Target, a DUF4376 domain-containing protein from Salmonella enterica: EIFADLKSGKYGEVKPFTVTPEMLTAAKAAKRAQINAWRDAQENGRTTCTYNGNTYDADKQSKYRLDDVIEAGGLPDGVKWTDARNNDIALSLSDLKALKKIMVVAMAIQGGKIHERQRRMKEDVDAMTDYKTVQNYIVGWGNTNGNG

Starting binder, a 125-residue nanobody: EVQLLESGGGLVQPGGSLRLSCAASGRTLSIFDIGWFRQAPGKGREFVATISRRGDSTYYGDSVKGRFTISRDNSKNTAYLQMNSLRAEDTAVYYCAALNPFSKKIPDPGKYAYWGQGTQVTVSS

The site on the target comprised a helical stretch bearing Tyr64, Arg65 and Asp68, a loop presenting nonpolar Pro76 and Val79, and strand residues including Trp81, Thr82 and Asp88. Numbering is sequential along each chain and follows no antibody scheme. All structures and binding outcomes were predicted rather than measured.

The first candidate had asparagine in place of Tyr114, a CDR3 residue that rested on target Pro76 and Val79 and hydrogen-bonded to the Asp77 backbone. In silico, affinity declined relative to the starting design, which remained the running best. No reliable pose emerged, but a small polar amide was probably a poor cover for this nonpolar patch.

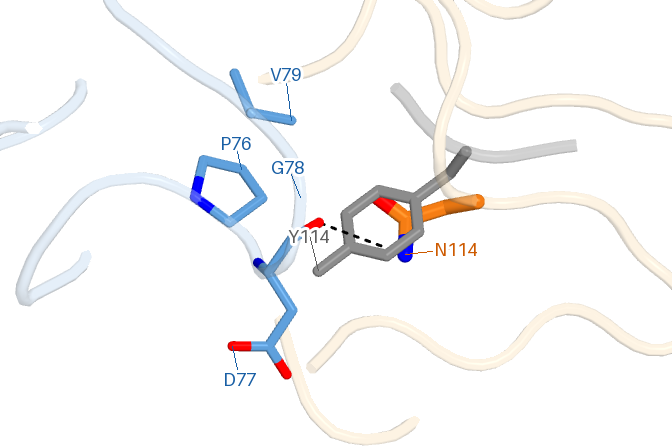
Asparagine (orange) in place of Tyr114 (gray), with target Pro76, Asp77, Gly78 and Val79 in blue. These views use one predicted model apiece and draw its polar contacts as dashes; the discussion ignores those that don't recur across predictions.

The next candidate had tyrosine in place of Arg54, which formed a salt bridge from CDR2 to target Asp68. Predicted binding came out weaker than for the running best. The binding geometry was uncertain, although loss of the charge pair was a plausible cause.

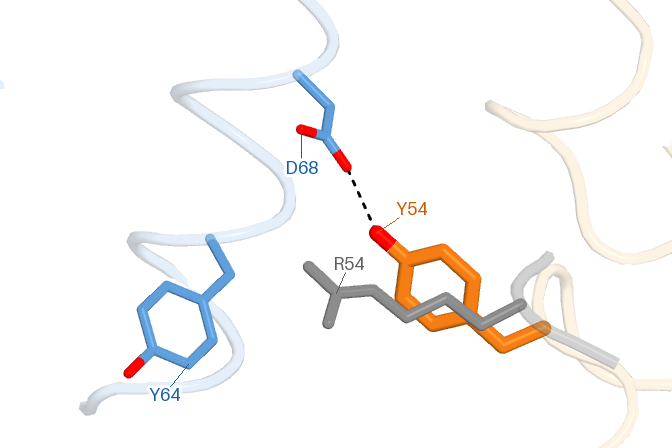
Tyrosine in place of Arg54, with target Tyr64 and Asp68.

Leucine was then tried in place of Tyr114, removing the ring that lay against target Pro76 and Val79. This greatly raised predicted affinity, and the candidate became the running best. Leu114 packed against target Val79. Binder Ile31 gained a backbone hydrogen bond with target Arg65 and contact with Ala72, while binder Lys104 lost its salt bridge to target Asp57. Together with the asparagine result, this suggested that the position needed a nonpolar side chain, and that one smaller than tyrosine let the binder settle better.

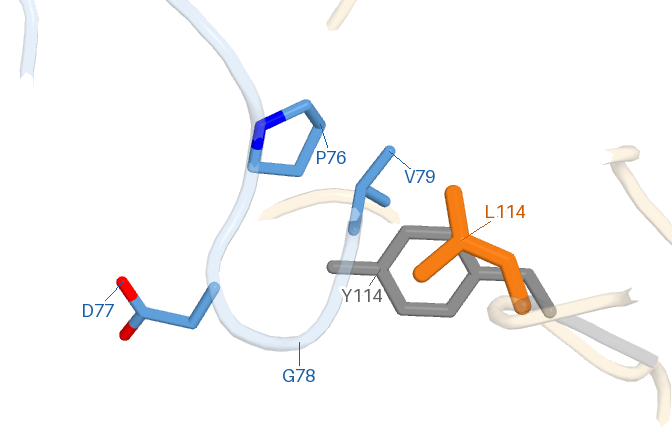
Leucine in place of Tyr114, with target Pro76, Asp77 and Val79.

In CDR1, leucine was put in place of Phe32, which also touched target Pro76 and Val79. The variant was predicted to bind better and was carried forward. Leu32 kept the Pro76 contact, and binder Leu114 now reached that proline too, so the smaller side chain may have eased packing around the target loop.

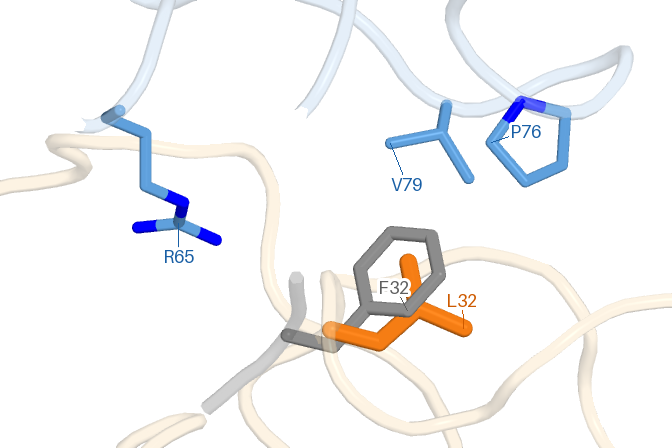
Leucine in place of Phe32, with target Arg65, Pro76 and Val79.

Another candidate had glycine in place of Ala113, whose methyl group met target Val79. Engagement was expected to be preserved, and the running best was retained. Gly113 only grazed the target loop and binder Leu114 lost its packing there, but binder Arg27 gained a hydrogen bond to the target Leu75 backbone, perhaps in compensation.

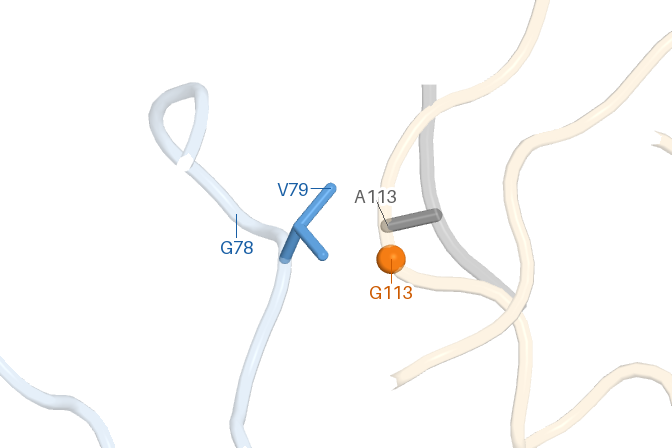
Glycine in place of Ala113, with target Gly78 and Val79.

Glutamine was tried in place of Pro101, which sat against target Arg65, Val79 and Trp81 and hydrogen-bonded, backbone to backbone, with Thr82. Computed affinity fell sharply relative to the running best. The complex could not be modelled with confidence. Proline probably both filled a nonpolar niche and held CDR3 in shape for pairing with the target strand.

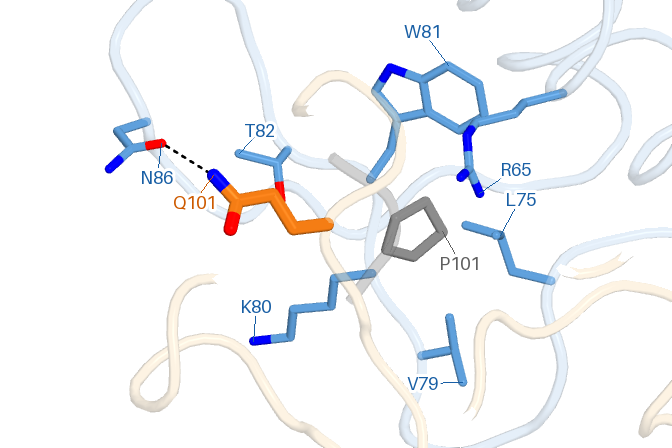
Glutamine in place of Pro101, with target Arg65, Val79, Trp81 and Thr82.

One candidate combined serine in place of Arg53 with glycine in place of Phe102. Arg53 formed a salt bridge with target Asp68 but lay against the similarly charged Arg65, while Phe102 contacted target Ser62, Arg65 and Trp81. Modelled binding came out stronger, and both substitutions entered the running best. Neither new residue made much contact. Binder Ile31 gained packing with target Pro76, binder Ser103 met target Thr82, and binder Lys104 paired with target Asp59. Binder Val2 and Leu32 lost contact with Pro76, and Ile31 lost its backbone hydrogen bond. Relief of repulsion or crowding near target Arg65 may have helped, but neither substitution could be credited alone.

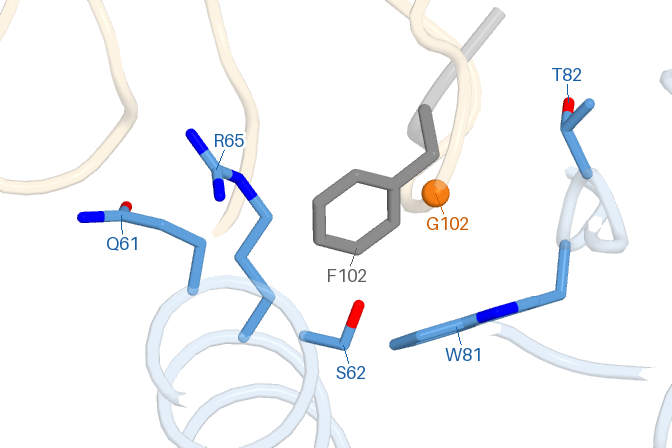
Glycine in place of Phe102, with target Ser62, Arg65, Trp81 and Thr82.

Glutamine in place of Asp33 was paired with aspartate in place of Ala113. The old residues provided a salt bridge to target Arg65 and packing against Val79, respectively. With the running best as the baseline, the pair greatly lowered predicted affinity. Gln33 made a hydrogen bond to Arg65, and Asp113 sat near the negative charge of target Asp88. The lost salt bridge, the repulsion or both probably outweighed new contacts elsewhere, including a hydrogen bond from binder Asn100 to Asp88.

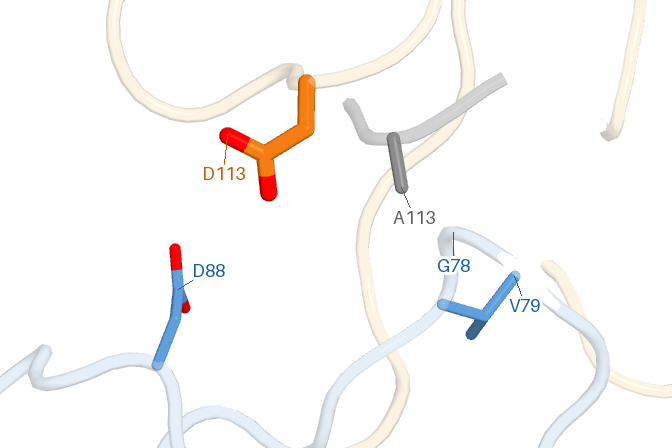
Aspartate in place of Ala113, with target Gly78, Val79 and Asp88.

The following candidate had aspartate in place of Gly102, which scarcely contacted the target, and valine in place of Lys105, which leaned on target Asn86. It was predicted to bind about as well as the running best and was not adopted. Asp102 formed a salt bridge with target Arg65, hydrogen-bonded to Ser62 and touched Trp81, but also approached the target's acidic Asp57. Val105 largely lost the Asn86 contact, so gains and costs may have cancelled.

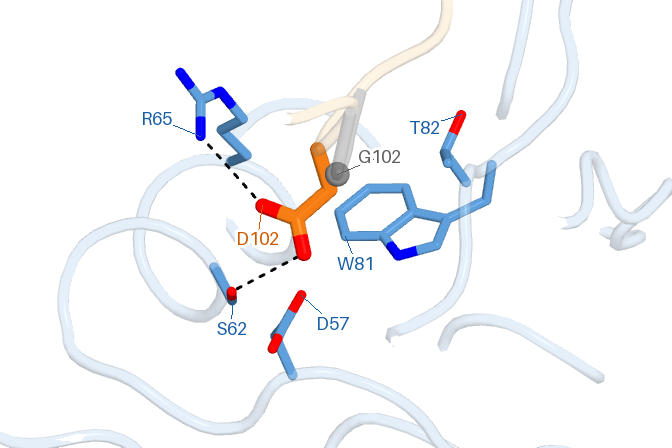
Aspartate in place of Gly102, with target Asp57, Ser62, Arg65 and Trp81.

Lysine was next put in place of Ala113, the neighbour of target Val79. Engagement was expected to be impaired relative to the running best. Lys113 formed a salt bridge with target Asp88, but binder Leu32 lost the contact it had by then made with Val79. The long charged side chain may have disturbed the nonpolar packing.

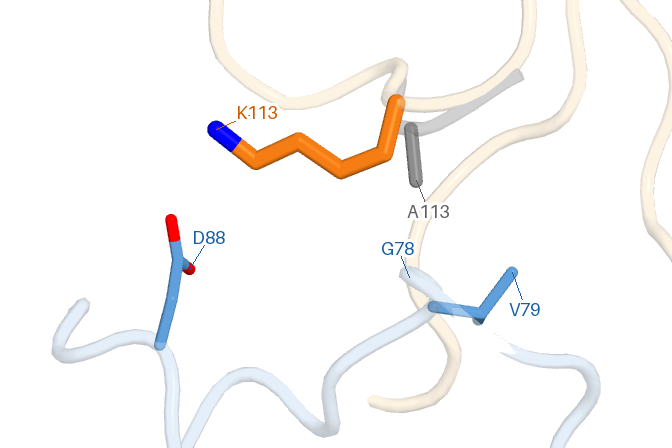
Lysine in place of Ala113, with target Gly78, Val79 and Asp88.

Lysine was also tried in place of Gly110, which only brushed target Asp88. In silico, affinity was on par with the running best, which stood unchanged. Lys110 engaged Asp88 no more than glycine had, suggesting a position at the edge of the interface.

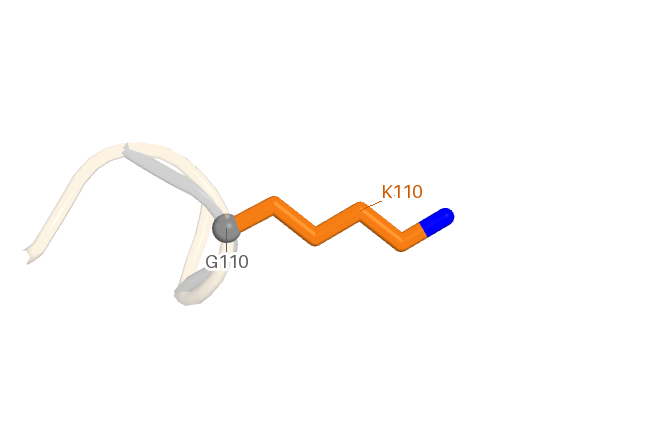
Lysine in place of Gly110, with no target residue near enough to be drawn.

Arginine was put in place of Lys111, which hydrogen-bonded to target Asn86 and made packing contact and a salt bridge with Asp88. Predicted binding came out about equal to the running best, and lysine was kept. Arg111 preserved the salt bridge without the Asn86 hydrogen bonds, so the charge may have been the more important feature.

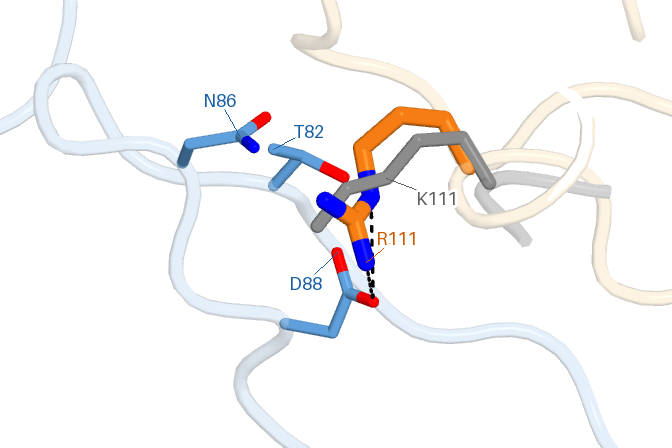
Arginine in place of Lys111, with target Thr82, Asn86 and Asp88.

A further candidate had arginine in place of Gly110, at the fringe of target Asp88. This kept computed affinity at the level of the running best and was not carried forward. Like lysine, Arg110 made only marginal contact, probably lying too far out to form a salt bridge.

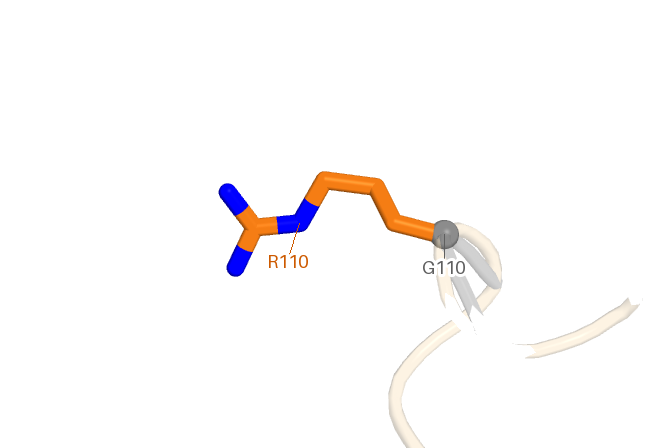
Arginine in place of Gly110, with no target residue near enough to be drawn.

In CDR2, glutamine was tried in place of Asp56, which hydrogen-bonded to target Tyr64. The variant was predicted to bind about as well, leaving the running best unchanged. Gln56 had no persistent target contact, suggesting that the hydrogen bond contributed little.

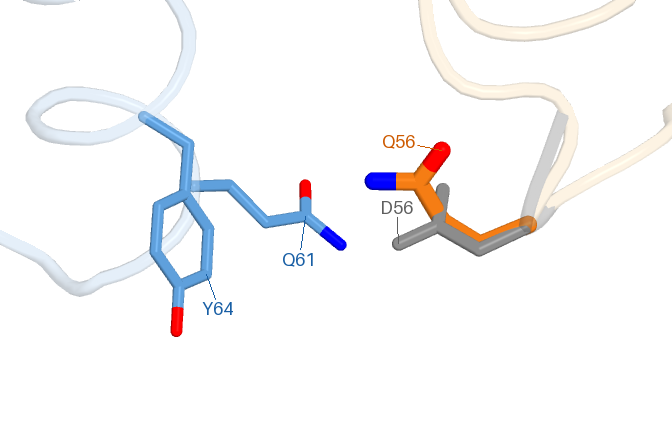
Glutamine in place of Asp56, with target Gln61 and Tyr64.

Aspartate in place of Asn100 was combined with serine in place of Lys111. Asn100 lay against target Lys80 and hydrogen-bonded to its backbone, while Lys111 engaged target Asn86 and Asp88. Binding was expected to be severely impaired relative to the running best. Asp100 sat close to the like-charged Asp88, and Ser111 made no lasting contact. Adding an acid beside this target carboxylate while removing its positive partner was the likely cause, although the two effects were not separated.

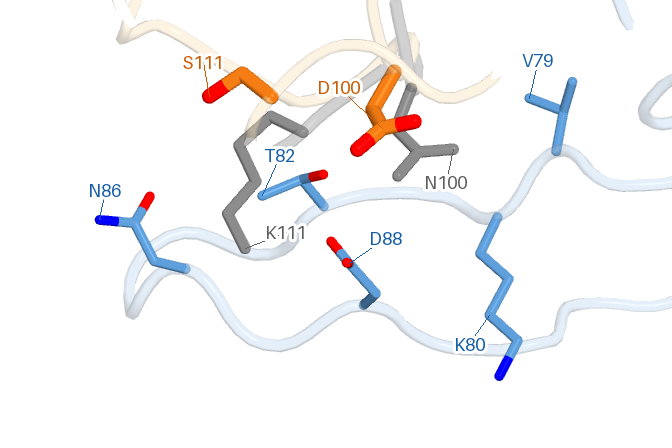
Aspartate in place of Asn100 and serine in place of Lys111, with target Lys80, Asn86 and Asp88.

The best design overall had leucine in place of both Phe32 and Tyr114, serine in place of Arg53 and glycine in place of Phe102. It was predicted to bind far better than the starting design, with a confidently modelled interface.

Its sequence: EVQLLESGGGLVQPGGSLRLSCAASGRTLSILDIGWFRQAPGKGREFVATISSRGDSTYYGDSVKGRFTISRDNSKNTAYLQMNSLRAEDTAVYYCAALNPGSKKIPDPGKYALWGQGTQVTVSS

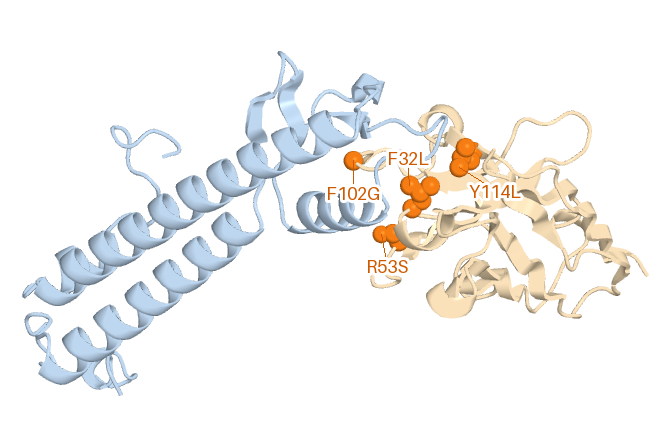
The final complex, with the target in pale blue, the binder in pale orange and side chains that differ from the start as orange spheres.

Overall, the predictions favored aliphatic side chains against the target's Pro76 and Val79 loop, supplied by binder Ile31, Leu32 and Leu114, with a small uncharged residue at 113. They favored keeping binder Pro101 against target Trp81 and Thr82, and binder Arg54 opposite target Asp68. Paired substitutions less directly supported keeping binder Asp33 opposite target Arg65, Asn100 beside target Lys80 and a positive residue at 111 facing target Asp88, as well as using small residues at 53 and 102 together. Binder positions 56 and 110 tolerated the changes tried. The predictions disfavored a polar amide at 101 or 114, a charged side chain at 113 and, probably, added negative charge near target Asp88.